# A nanobody against a bacterial haloacid dehalogenase-like hydrolase

The starting design is a nanobody (VHH) that rests on strands and loops of a bacterial haloacid dehalogenase-like hydrolase, mainly through CDR3.

Target: MKTILVDAWNTFVTEKGMDMDLLELLDSYPNPKIILTNANKQECITYRIINMPYQVFSLEHNPNKTDKAYYLKMLSHFNLKPTEVVYFEHNSEALNSATSVGIKTFSYNKEGSLDGLRIFLKNNLD

Starting nanobody: EVQLLESGGGEVQPGGSLRLSCAASGSISSISVMSWYRQAPGKQREWVSTIFSEGSTNYAESVKGRFTISRDNAKNTLYLQMSSLRAEDTAVYYCARHPRGFTRRAEYADYWGQGTLVTVKP

Numbering is sequential along each chain, not by an antibody scheme. In CDR1 and CDR2, the nanobody's V33, F52 and S53 gather around target Q55, and F52 also touches target Y54. In CDR3, R100 meets target T3 and L80 and forms a salt bridge with target E84, while F102 pairs its backbone with that of target K33. The nanobody's T103, R105 and Y108 surround target P30.

All structures and outcomes here are computational predictions, assessed at the interface rather than measured. Each design is compared with the parent sequence, the best one so far.

## CDR2 and the target's Y54 and Q55

The first design, F52V, ranks far lower. The phenylalanine lies against target Y54 and Q55, whereas with valine the nanobody cannot be placed reliably. A short, branched side chain probably cannot cover the surface that the ring does.

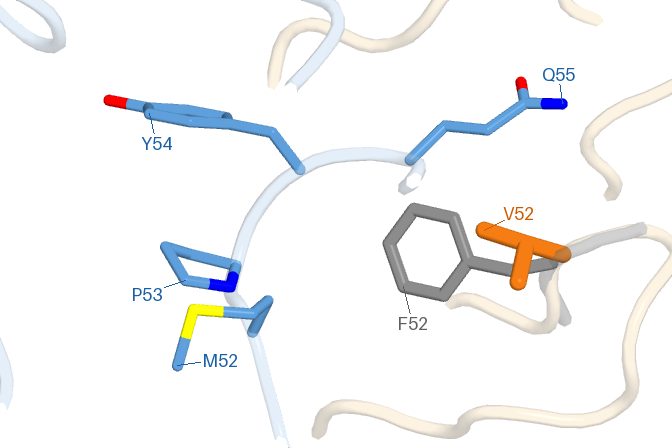
F52V beside target P53, Y54 and Q55, with the old side chain gray, the new one orange and target residues blue. Dashes in these pictures mark polar contacts in a single prediction; some don't hold up in repeat predictions, and the text doesn't count them.

## CDR3 and the loop around target P30

With R104L, the design falls far below the parent sequence. R104 has no steady partner on the target, yet leucine leaves the binding mode uncertain. The contacts do not explain this loss.

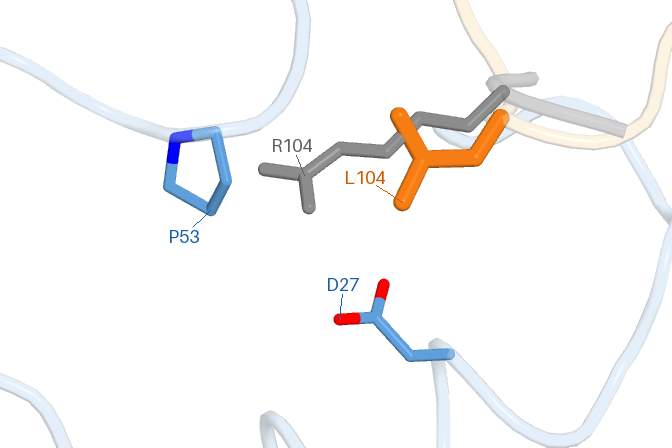
R104L laid onto the parent's pose, with target D27 and P53.

R105I ranks higher and becomes the parent sequence. Arginine rests on target P30, while isoleucine only grazes target D27. The benefit may come from its neighbors, since T103 now packs against target P30 and R104 forms a salt bridge with target D27.

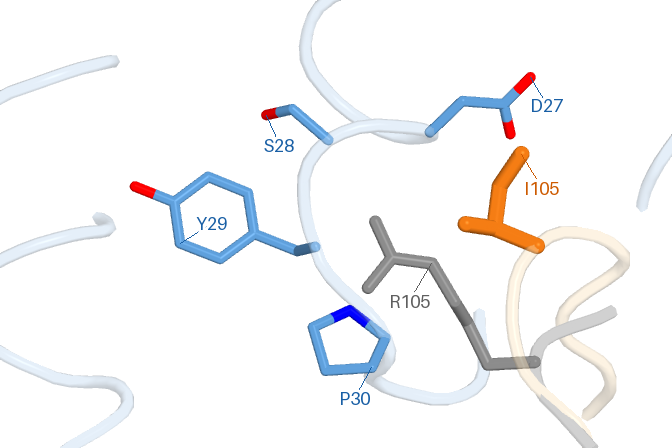
R105I beside target D27, S28, Y29 and P30.

Combining T103V and I105L gives a much lower rank, with no dependable placement. T103 hydrogen-bonds to target K33 and the backbone of target P30, and valine has a similar shape but no hydroxyl. That seems a likelier cause than disturbing the faint contact of I105 with target D27, but the mutations are not tested separately.

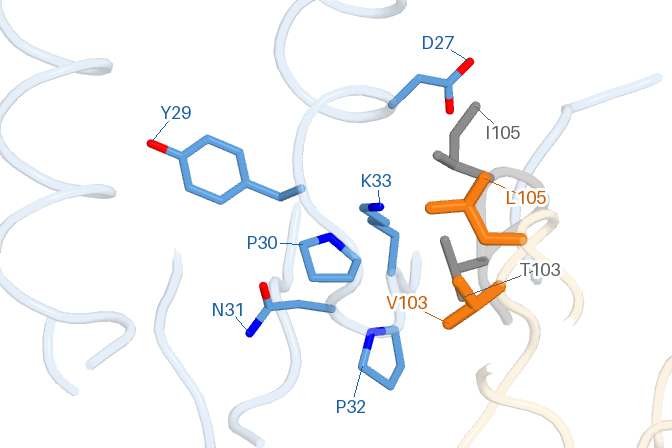
T103V and I105L with target D27 and Y29 through K33.

G101H ranks far lower. The glycine just brushes target P32, K33 and I34, and histidine yields no convincing complex. There may be little room for a side chain so close to the backbone pairing of F102.

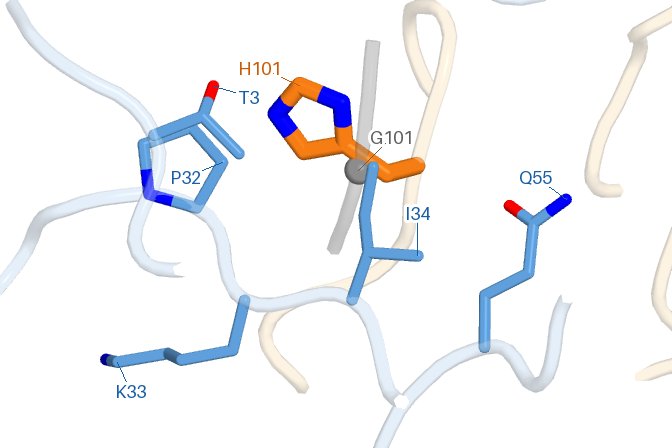
G101H among target T3, P32, K33, I34 and Q55.

R100Y with Y108L lands far below the parent sequence, and its position on the target is unresolved. The pair removes both the charge that meets target E84 and the ring that covers target M1 and P32. Either loss could be responsible.

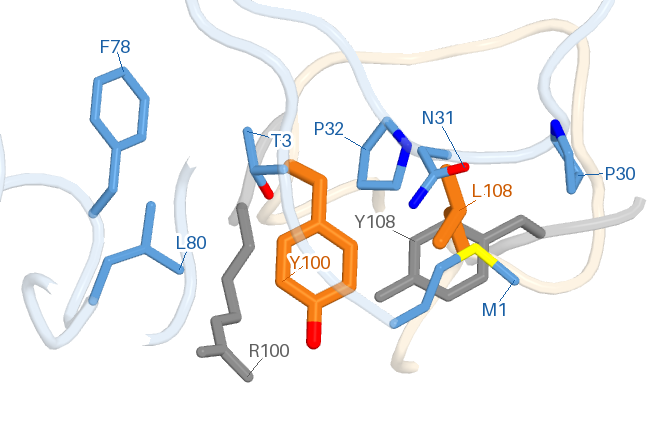
R100Y and Y108L laid onto the parent's pose, with target M1, T3, P32 and L80.

T103S with I105R ranks far higher and is carried forward. Serine hydrogen-bonds to the backbone of target Y29 as well as P30. The restored arginine replaces a glancing contact with packing on target P30 and a hydrogen bond to the backbone of target S28. Elsewhere, I31 and R100 gain contact with target F78, R100 gives up target T3 and E84, and V33 leaves target Q55.

This parent sequence differs from the start only by T103S, so serine accounts for the gain over the start. Keeping the hydroxyl while shedding the methyl group plausibly lets CDR3 fit the target's backbone more closely.

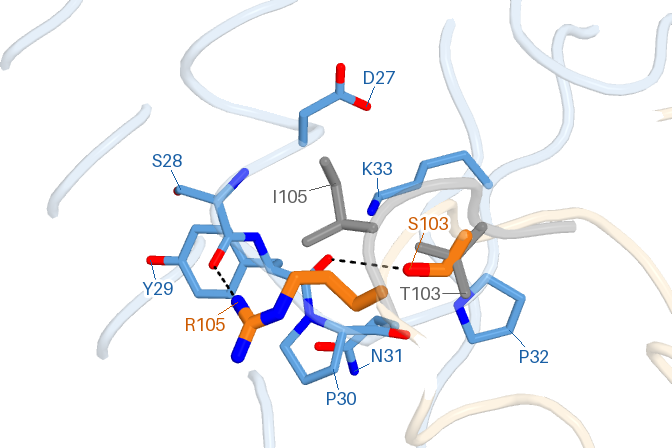
T103S and I105R along target D27 through K33.

## The target's P53 and F78 patches

F52T drops the design far down the ranking. Phenylalanine now spans target P53, Y54 and Q55, but threonine reaches only Q55. New contacts elsewhere, including the return of R100's salt bridge, do not compensate. As with valine, the side chain appears too small for this patch.

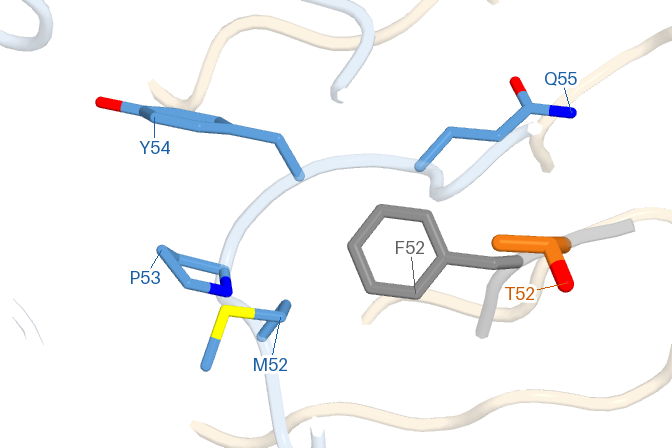
F52T facing target M52, P53, Y54 and Q55.

The R100L design ranks much lower and has no trustworthy pose. In the parent, arginine lies on target F78 and L80 and hydrogen-bonds to the backbone of F78. The salt bridge is already absent there, so leucine may fall short in reach and hydrogen bonding.

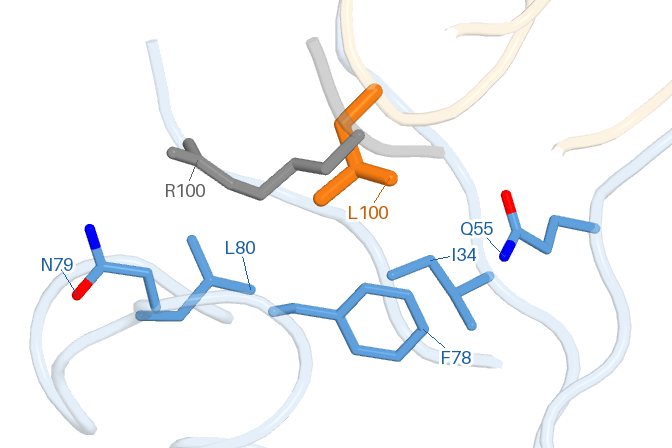
R100L near target F78, N79 and L80.

## Around target S28, P30 and M1

R105N ranks lower. Asparagine still touches target P30 but loses the hydrogen bond to the backbone of target S28, and the nanobody's E107 loses its contact with target P30. Though polar, asparagine is probably too short to do both of arginine's jobs.

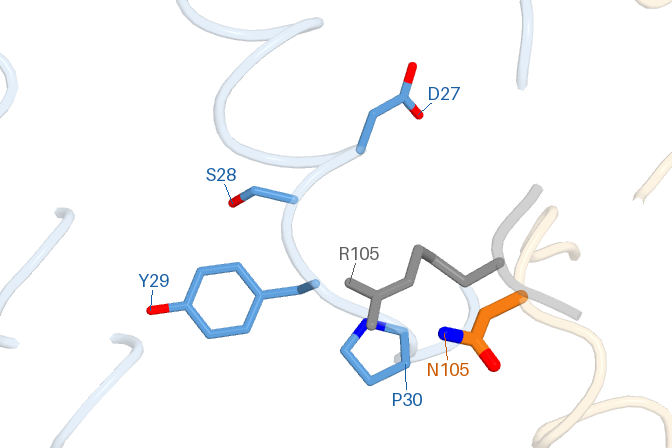
R105N beside target S28, Y29 and P30.

Together, F52M and Y108I rank far lower. Methionine keeps target P53 and Y54 but misses Q55, while isoleucine keeps target M1 and trades P32 for P30. The nanobody's I31 also leaves target H77 and F78. Flat rings may suit these surfaces better than aliphatic chains, although the cost cannot be divided between the mutations.

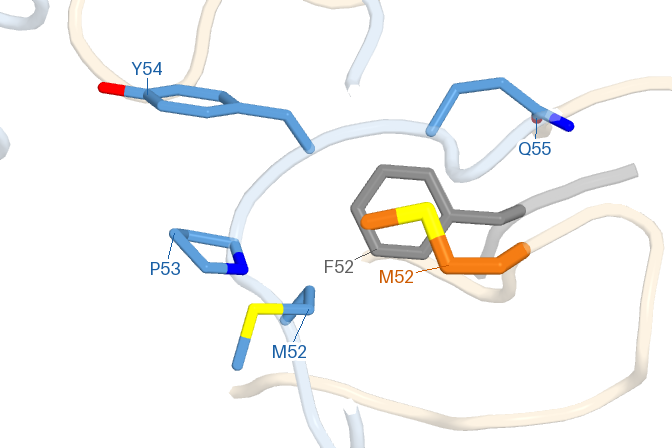
F52M facing target M52, P53, Y54 and Q55.

Y108R places below the parent sequence. Tyrosine covers target M1 and P32, whereas arginine retains only M1, and I31 and R100 lose target F78. Aromatic rings often stack well on proline, which may be tyrosine's advantage here.

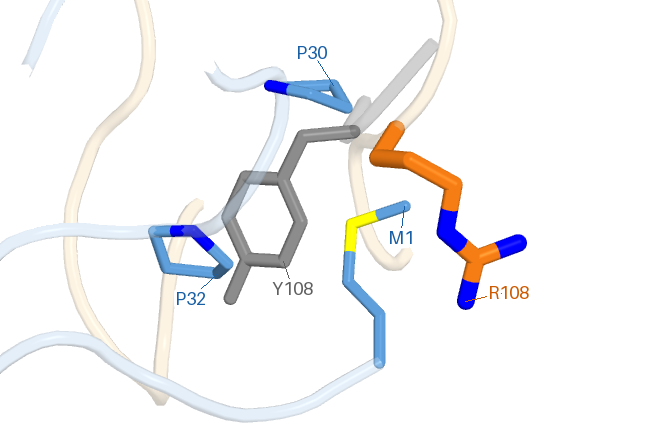
Y108R with target M1, P30 and P32.

## The edges of the interface

P99D ranks higher, giving a new parent sequence. Proline makes no steady contact and aspartate only skims target F78, so the effect is probably indirect. I31 and R100 leave target F78, R100 hydrogen-bonds to the backbone of target M1, N58 does the same with target M52, and V33 regains target Q55. Removing proline's backbone constraint may let CDR3 settle differently.

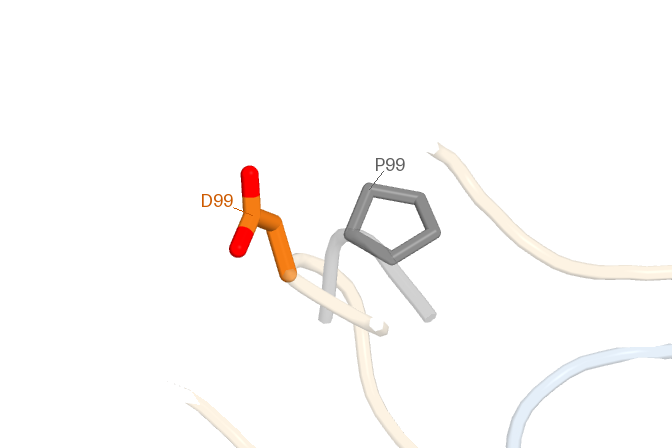
P99D, with no target residue close enough to be drawn.

N58L leaves the rank about unchanged, and the parent sequence keeps asparagine. Leucine exchanges the hydrogen bond to the backbone of target M52 for packing on target P53. I31 gains a backbone hydrogen bond to target Q55, while F52, S53 and S103 each lose a contact. These changes seem to cancel.

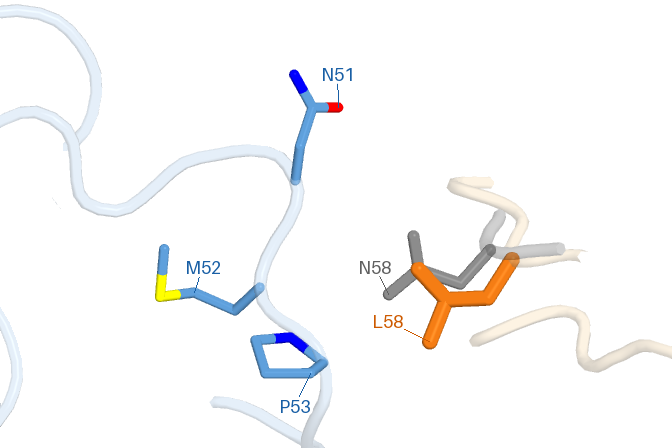
N58L beside target N51, M52 and P53.

## CDR3 and the target's backbone

With R105P, the design ranks far lower. Proline maintains contact with target P30 but cannot donate the hydrogen bond to target S28, and R100 loses its bond to target M1. Its rigid ring may also distort the loop, which would explain a larger penalty than asparagine's.

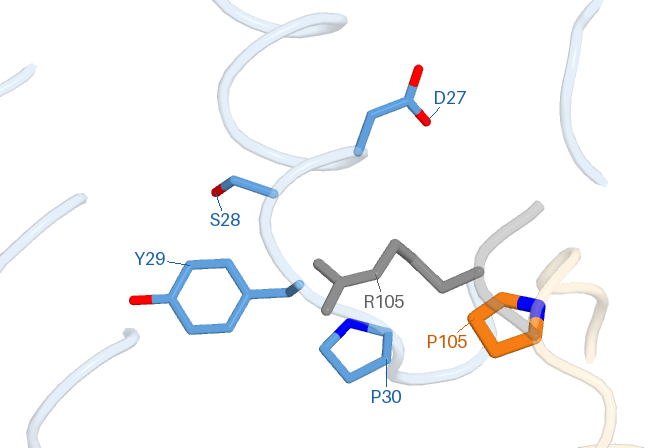
R105P beside target D27, S28, Y29 and P30.

R100M with S103A comes out far below the parent sequence, without a reliable placement. In the parent, R100 hydrogen-bonds to the backbone of target M1, and S103 to target K33 and the backbone of target P30. Neither new side chain can donate a hydrogen bond, a plausible cause, though their separate effects are unknown.

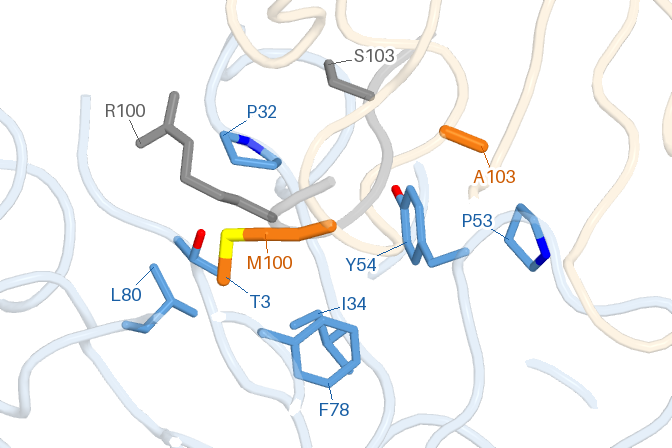
R100M and S103A laid onto the parent's pose, with target T3, P32, I34 and L80.

## The whole interface

The best design carries P99D and T103S and ranks far higher than the start, with a confidently predicted interface.

Final nanobody: EVQLLESGGGEVQPGGSLRLSCAASGSISSISVMSWYRQAPGKQREWVSTIFSEGSTNYAESVKGRFTISRDNAKNTLYLQMSSLRAEDTAVYYCARHDRGFSRRAEYADYWGQGTLVTVKP

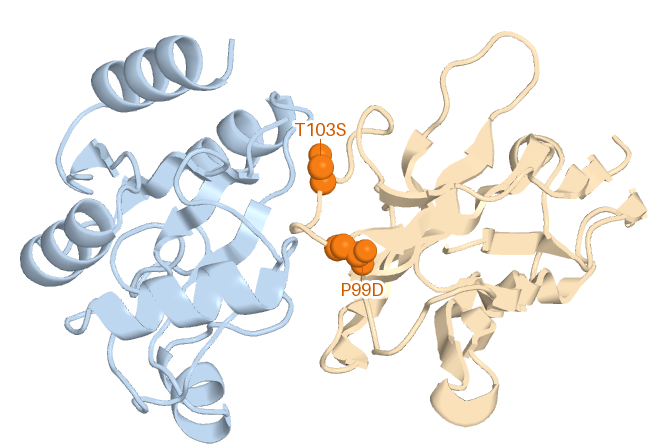
The final complex, with the target pale blue, the nanobody pale orange and the side chains changed by P99D and T103S as orange spheres.

The predictions favor a binder whose CDR3 hydrogen-bonds to this target's exposed backbone. R100 engages target M1 and T3, F102 pairs with target K33, and a small serine at 103 bonds to target P30. With that serine present, arginine is preferred at 105, where it reaches target S28. Aspartate is favored over proline at 99, apparently for its effect on the loop.

They also favor aromatic rings at two positions: F52 across target P53, Y54 and Q55, and Y108 over target M1 and P32. The nanobody's V33, S53 and E54 complete the contacts around target Q55, and position 58 accepts asparagine or leucine.

For predicted binding, avoid small side chains at 52, histidine at 101, leucine at 100 or 104, and proline or asparagine at 105. Removing the hydroxyl at 103 also looks unfavorable, though that evidence comes only from paired mutations.